# Substitutions in a minibinder against a putative thioesterase

A surface that mixes exposed hydrophobic side chains with charges of both signs poses an awkward problem: a binder has to cover the greasy groups without stranding the charged ones away from water or a partner. The target here, a putative thioesterase superfamily protein from Pseudomonadota, presented such a site, built mostly from loops. Nothing below was measured; every structure and every effect was predicted by computation.

Target sequence: MTKHPGLSICVPMTVPFFDVDALHIVWHGHYVKYLEIARCALLDKLGYNYDTMRAAGYAWPVVTMQLKYVRPAVFGQKILIDAHIREWESRLRIAYLITDADSGERLTQAETTQVAVLLETREMQFETPQDWQHIIRQVMQSET

Starting binder, 89 residues: MFDLLDRLLPRMSREDRRRLARAIRLAIDLGPDAPYSPSKRKAVGRFNGRFTLYRADGILVLEDAEGNEERFDVAEFRAAYRIVRRSIR

In the starting model, helix 2 of the binder laid Ala23, Leu26 and Ala27 against target Phe126. Its Arg19, Arg22 and Asp29 formed salt bridges with target Glu127, Glu89 and Arg91, respectively, and the following loop reached target Val63, Glu123 and Met124.

Each round was built on the best design so far, and its substitutions were carried forward only if the variant ranked better. Residues belong to the binder unless marked as the target's.

## Round 1: K42S+R55E

The thing to know about K42S+R55E is that it strengthened the predicted interaction. Loop residue Lys42 had formed a salt bridge with target Glu123, whereas Ser42 made a backbone hydrogen bond to target Met124. On strand 2, Arg55 had rested on target Phe126, which Glu55 only grazed. Ala43 settled against target Met124 and Phe126, while Tyr36 lost its hold on the former and Val44 its packing on the latter. Reseating the loop may have outweighed the lost salt bridge. Both substitutions were kept.

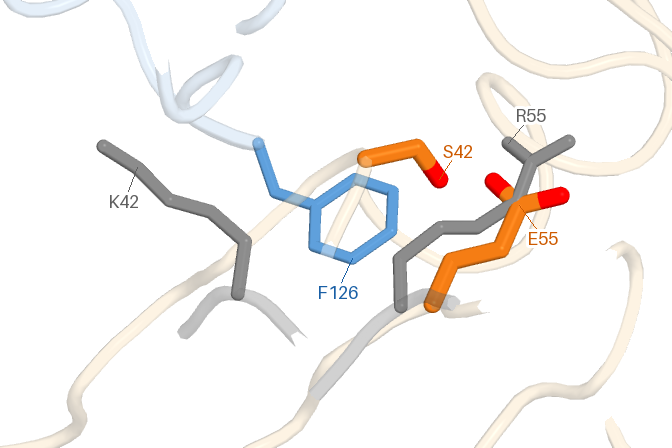
K42S+R55E near target Phe126, with the old binder laid onto the new pose, old side chains gray, new ones orange and target residues blue. Throughout, dashed lines are the polar contacts of just the one model drawn; only those that persist from model to model count as bonds in the text.

## Round 2: D16S+A79S

The D16S+A79S variant was compared with the best design so far, and its predicted binding was judged far worse. Neither Asp16 in helix 2 nor Ala79 in helix 3 had touched the target consistently, yet the variant could not be placed reliably. The contacts did not explain this, although serine's modest helix propensity might have mattered.

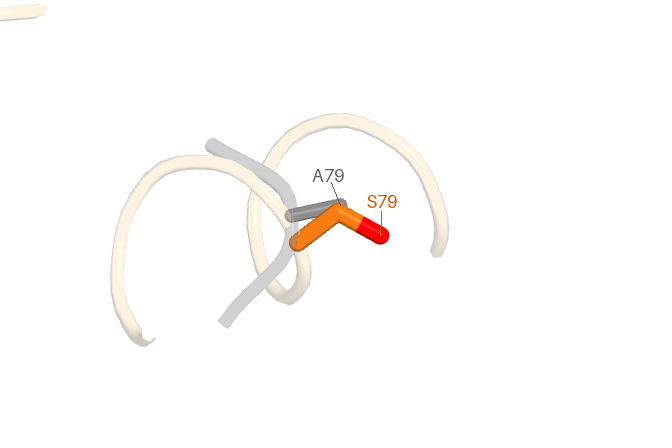
A79S, with the variant laid onto the earlier pose and no target residue close enough to draw.

## Round 3: L26V+V44A

L26V+V44A produced far looser modelled binding than the best design so far. From helix 2, Leu26 had reached target Ser90, Arg91, Val115 and Phe126; the shorter valine lost Ser90 and Val115 and picked up target Met124. In the loop, Ala44 lacked the backbone hydrogen bonds that Val44 had made to target Met124 and Phe126, and Ala43 came away too. Glu15 and Arg25 also ended up near like charges on the target. Either substitution could have been responsible.

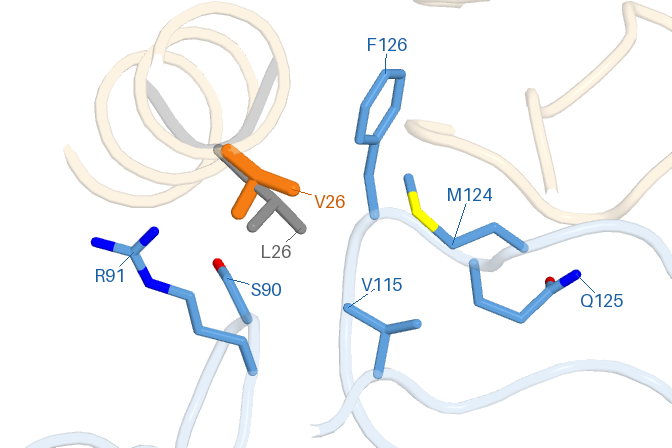
L26V among target Ser90, Arg91, Val115, Met124 and Phe126.

## Round 4: A23E+F47V

In the calculations, A23E+F47V appeared to compromise binding severely. Ala23 in helix 2 had sat against target Phe126, and Phe47 on strand 1 had just brushed target Glu127. No dependable pose emerged for the variant. A carboxylate would probably be poorly accommodated against the aromatic ring, though shrinking Phe47 could also have disturbed the binder's fold.

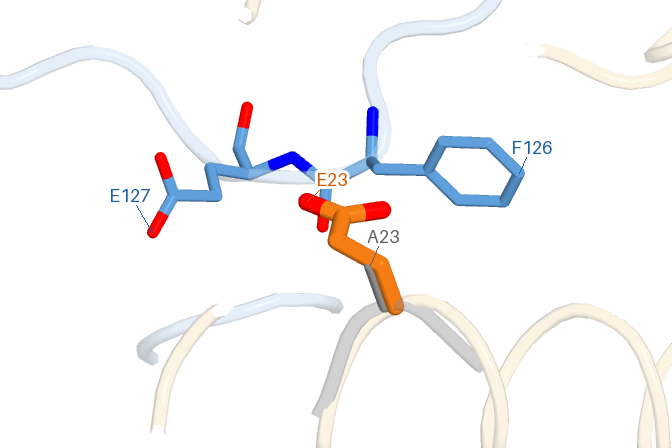
A23E beside target Phe126 and Glu127, with the variant laid onto the earlier pose.

## Round 5: D29W+Y54M

With D29W+Y54M on the binder, predicted affinity fell far below that of the best design so far. Asp29 in helix 2 had paired with target Arg91, while Tyr54 on strand 2 had made only glancing contact with target Phe126. The variant's placement was uncertain. Tryptophan cannot supply the lost negative charge, a plausible cost that was not separated from the effect of Y54M.

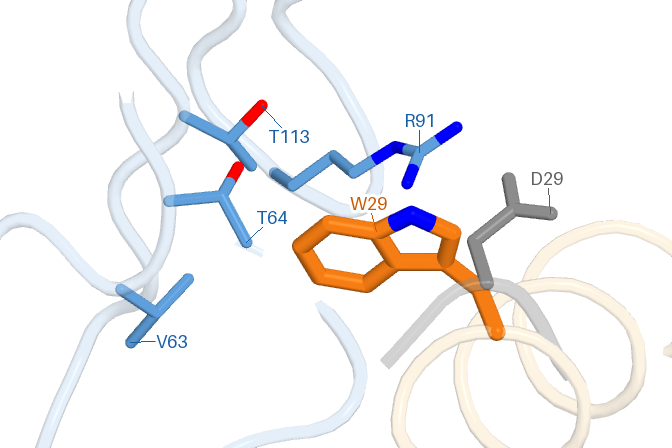
D29W with target Val63, Thr64, Arg91 and Thr113.

## Round 6: Y36Q+A43P

The main point about Y36Q+A43P is that it greatly weakened the modelled interaction. Both loop residues had made nonpolar contacts, Tyr36 with target Val63 and Ala43 with target Met124 and Phe126. The variant gave no trustworthy complex. Glutamine offers less hydrophobic surface than tyrosine, and proline restricts the backbone, so either might have unseated the loop.

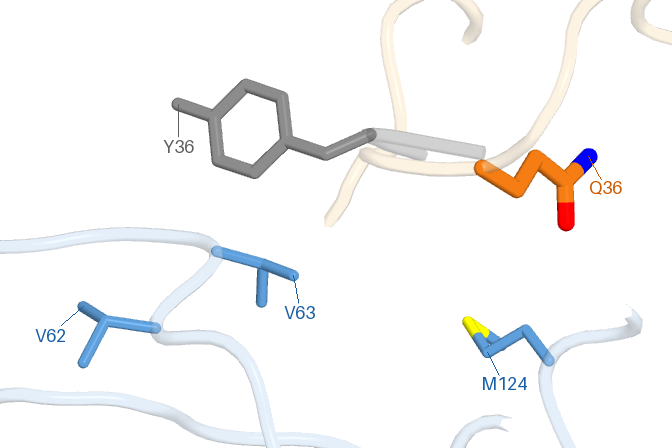
Y36Q near target Val62, Val63 and Met124, with the variant laid onto the earlier pose.

## Round 7: L30S+A43V

Set against the best design so far, L30S+A43V was judged far worse in predicted binding. Leu30 in helix 2 had bridged target Val63 and Met124, and Ala43 had lain against target Met124 and Phe126. With no reliable pose to inspect, the likely reasons were that serine gave up hydrophobic cover or that branched valine crowded the loop.

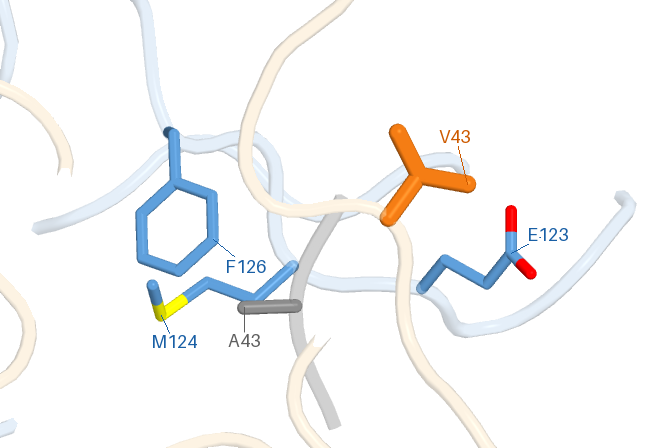
A43V near target Glu123, Met124 and Phe126, with the variant laid onto the earlier pose.

## Round 8: L26E+S42L

L26E+S42L gave much looser computed binding than the best design so far, and no convincing pose. Glutamate put a charge where Leu26 had nestled against target Val115 and Phe126, which probably cost more than nearby target Arg91 could repay. Leucine also added bulk where Ser42 had made a backbone hydrogen bond to target Met124.

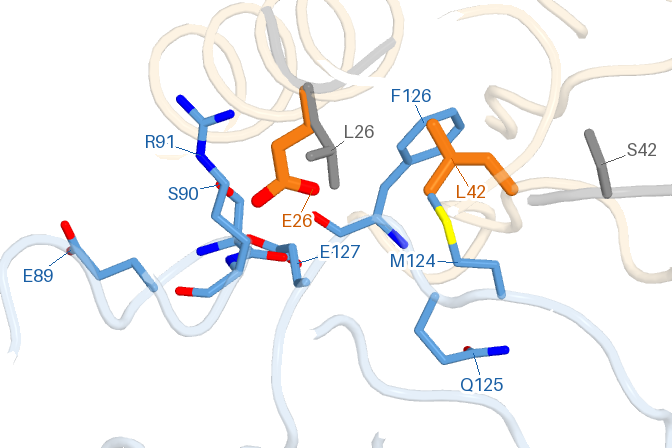
L26E+S42L near target Ser90, Arg91, Met124 and Phe126, with the variant laid onto the earlier pose.

## Round 9: L26F+S37P

According to the predictions, L26F+S37P appeared to impair binding badly. Phe26 kept all of leucine's partners and added target Met124. Loop residue Ser37 had lacked a steady contact, but Pro37 and Ser39 now made backbone hydrogen bonds to that methionine, and Pro38 met target Phe126. However, Ala23 and Ala27 lost target Phe126, and Ala43 lost target Met124. The larger ring or the stiffer loop may have gained contacts at the expense of more useful ones.

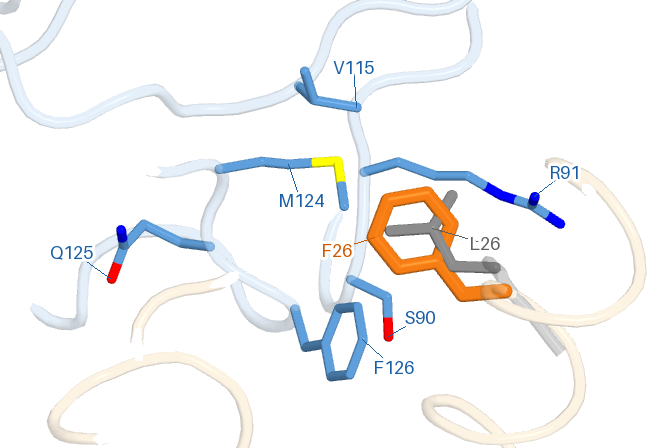
L26F among target Ser90, Arg91, Val115, Met124 and Phe126.

## Round 10: A34L+A43G

For A34L+A43G, predicted affinity increased relative to the best design so far. In the loop, Ala34 had made no lasting contact, whereas Leu34 reached target Phe126. Gly43 gave up alanine's packing against target Met124 and Phe126. Tyr36 came to rest on target Glu123 and Met124 and recovered its backbone hydrogen bond, although Ala27 slipped off target Phe126 and Leu30 off target Met124. Added hydrophobic reach, a more pliable backbone or both may have helped. The pair was carried forward.

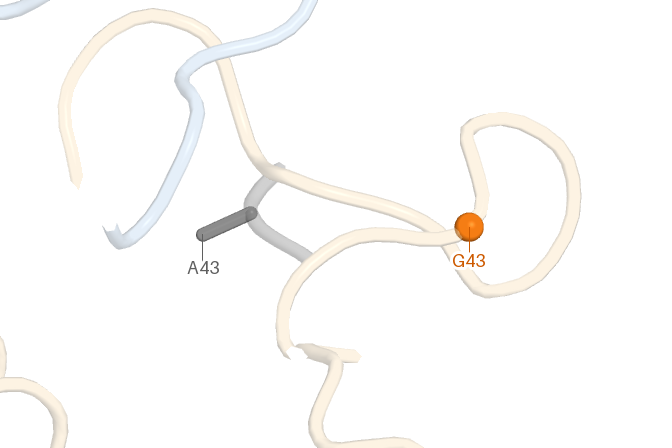
A43G, with the old binder laid onto the new pose and no target residue close enough to draw.

## Round 11: R19L+P38I

What mattered about R19L+P38I was that it sharply weakened the predicted interaction. Arg19 in helix 2 had formed a salt bridge with target Glu127, and Pro38 in the loop had leaned on target Met124 and Phe126. The variant could not be positioned with confidence. Leucine removed the charge pairing, and isoleucine may have relaxed a loop shape that proline had held.

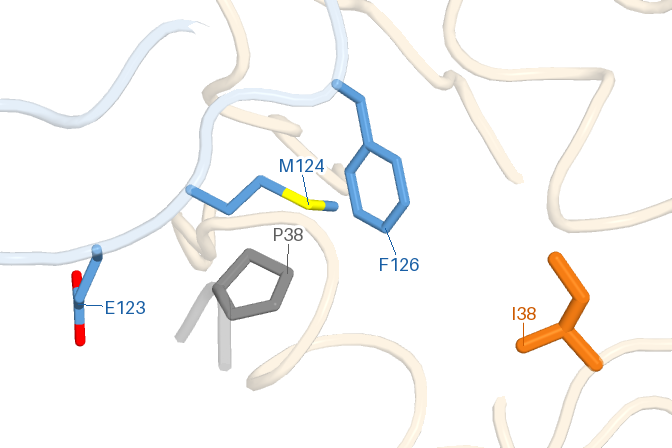
P38I near target Glu123, Met124 and Phe126, with the variant laid onto the earlier pose.

## Round 12: D29Q+L60R

D29Q+L60R was assessed against the best design so far, and its modelled binding was judged far worse, with the pose left unresolved. Glutamine neutralized Asp29, the partner of target Arg91. On strand 3, arginine introduced a charge where Leu60 had touched target Phe126. Either mismatch could have accounted for the loss.

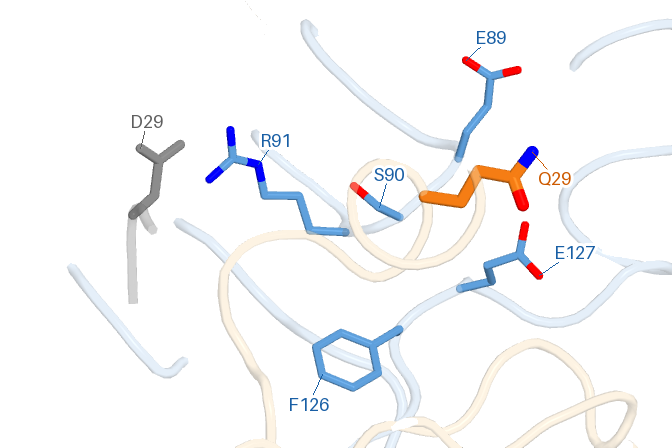
D29Q with target Glu89, Ser90, Arg91, Phe126 and Glu127, the variant laid onto the earlier pose.

## Round 13: P38E+S42H

Compared with the best design so far, P38E+S42H produced far looser predicted binding. Glu38 lost proline's contacts with target Met124 and Phe126. Ser42 had by now been hydrogen bonding to target Glu123, but His42 merely skimmed target Met124. The binder shifted, Leu30 left target Val63, and Tyr36 lost both its contact with target Glu123 and its backbone bond to target Met124. This suggested that the loop helped to position the wider interface.

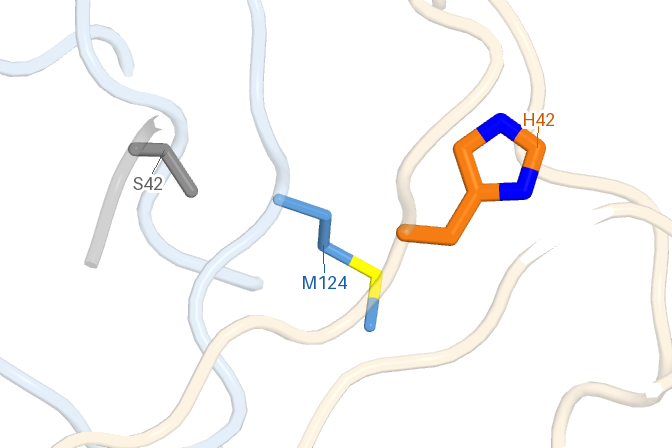
S42H near target Met124, with the old binder laid onto the new pose.

## Round 14: A27M+G45L

In the models, A27M+G45L appeared to boost binding. Ala27 in helix 2 had scarcely reached target Phe126, and the longer methionine packed against it. On strand 1, Gly45 had made no steady contact, whereas Leu45 met target Phe126 and Glu127. Leu34 moved from target Phe126 to Met124, and Pro38 reached target Arg122. Fuller enclosure of the aromatic ring probably outweighed two costs: Leu26 lost target Ser90 and Val115, and Arg25 approached the like charge of target Arg91. Both substitutions were kept.

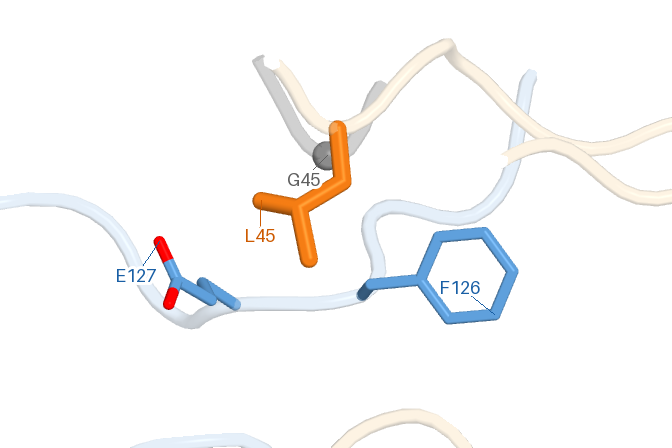
G45L beside target Phe126 and Glu127.

## Round 15: L8I+P35V

With L8I+P35V, predicted affinity roughly matched the best design so far, and the pair was not adopted. Position 8 in helix 1 had no steady target contact as either residue. In the loop, Val35 lost proline's contact with target Val63, but Tyr36 took it up, perhaps compensating.

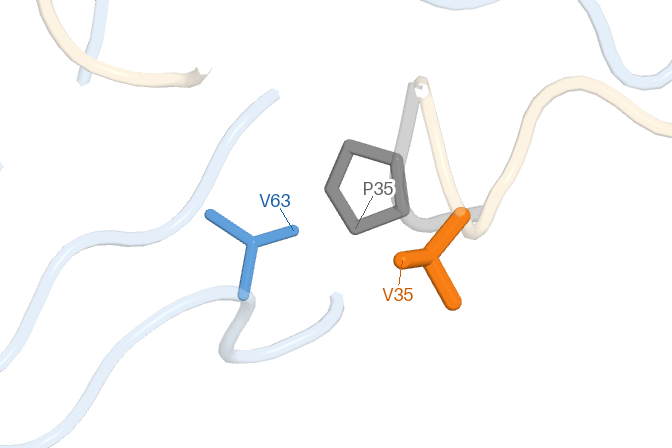
P35V near target Val63.

## Round 16: Y54W+E76S

The finding for Y54W+E76S was that it weakened the predicted interaction. On strand 2, Trp54 only grazed target Phe126, as tyrosine had, and position 76 in helix 3 remained without a steady contact. Leu30 gained target Met124 as Leu26 lost it, and Ser42 lost target Phe126. These indirect changes did not clearly explain the decline.

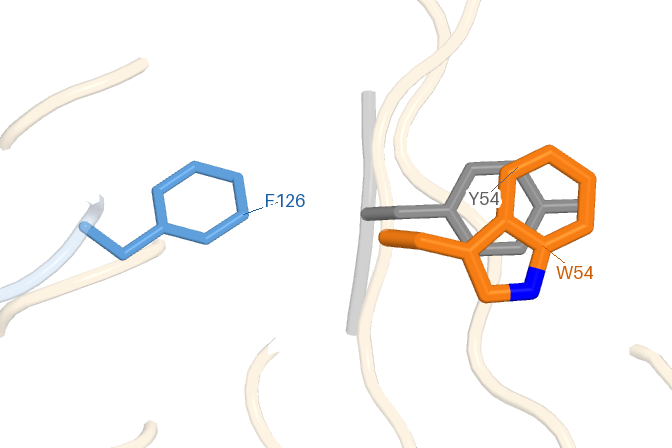
Y54W near target Phe126.

## The resulting design

The best design overall came from round 14 and carried A27M+A34L+K42S+A43G+G45L+R55E. Its predicted binding was far better than that of the starting design, and its interface was modelled with confidence.

Final sequence: MFDLLDRLLPRMSREDRRRLARAIRLMIDLGPDLPYSPSKRSGVLRFNGRFTLYEADGILVLEDAEGNEERFDVAEFRAAYRIVRRSIR

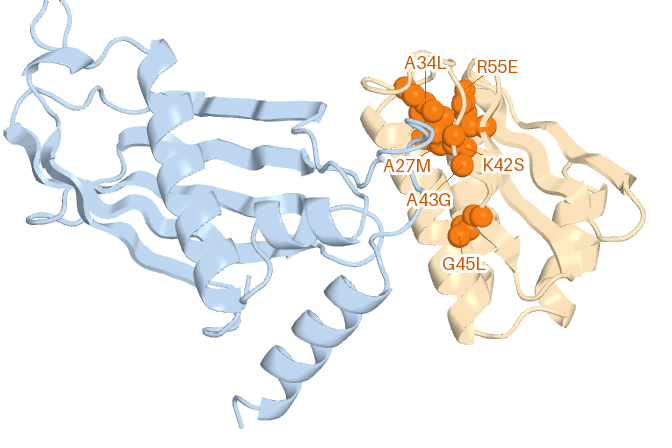
The whole final complex, with the target pale blue, the binder pale orange and side chains that differ from the start as orange spheres.

## What this target wants from a binder

The predictions favored a largely hydrophobic enclosure for target Phe126, formed by Ala23, Leu26, Met27, Leu45 and Leu60 along with Ser42. Complementary charges flanked it, with Arg19, Arg22 and Asp29 facing target Glu127, Glu89 and Arg91. Leu30 and Pro35 covered target Val63, Leu34 met target Met124, and Tyr36 lay on target Pro61 and Val117. Further along the loop, the favored pattern was proline at 38 and small residues at 42 and 43, with the Gly43 backbone hydrogen bonded to target Met124.

Because substitutions came in pairs, preferences at single positions remained inferences. With that caution, the predictions argued against charged or polar replacements at 23, 26, 30, 36 and 60, against valine or phenylalanine in place of Leu26, and against removing the charge at 19 or 29. They also disfavored replacing Pro38 or putting bulkier side chains at 42 and 43.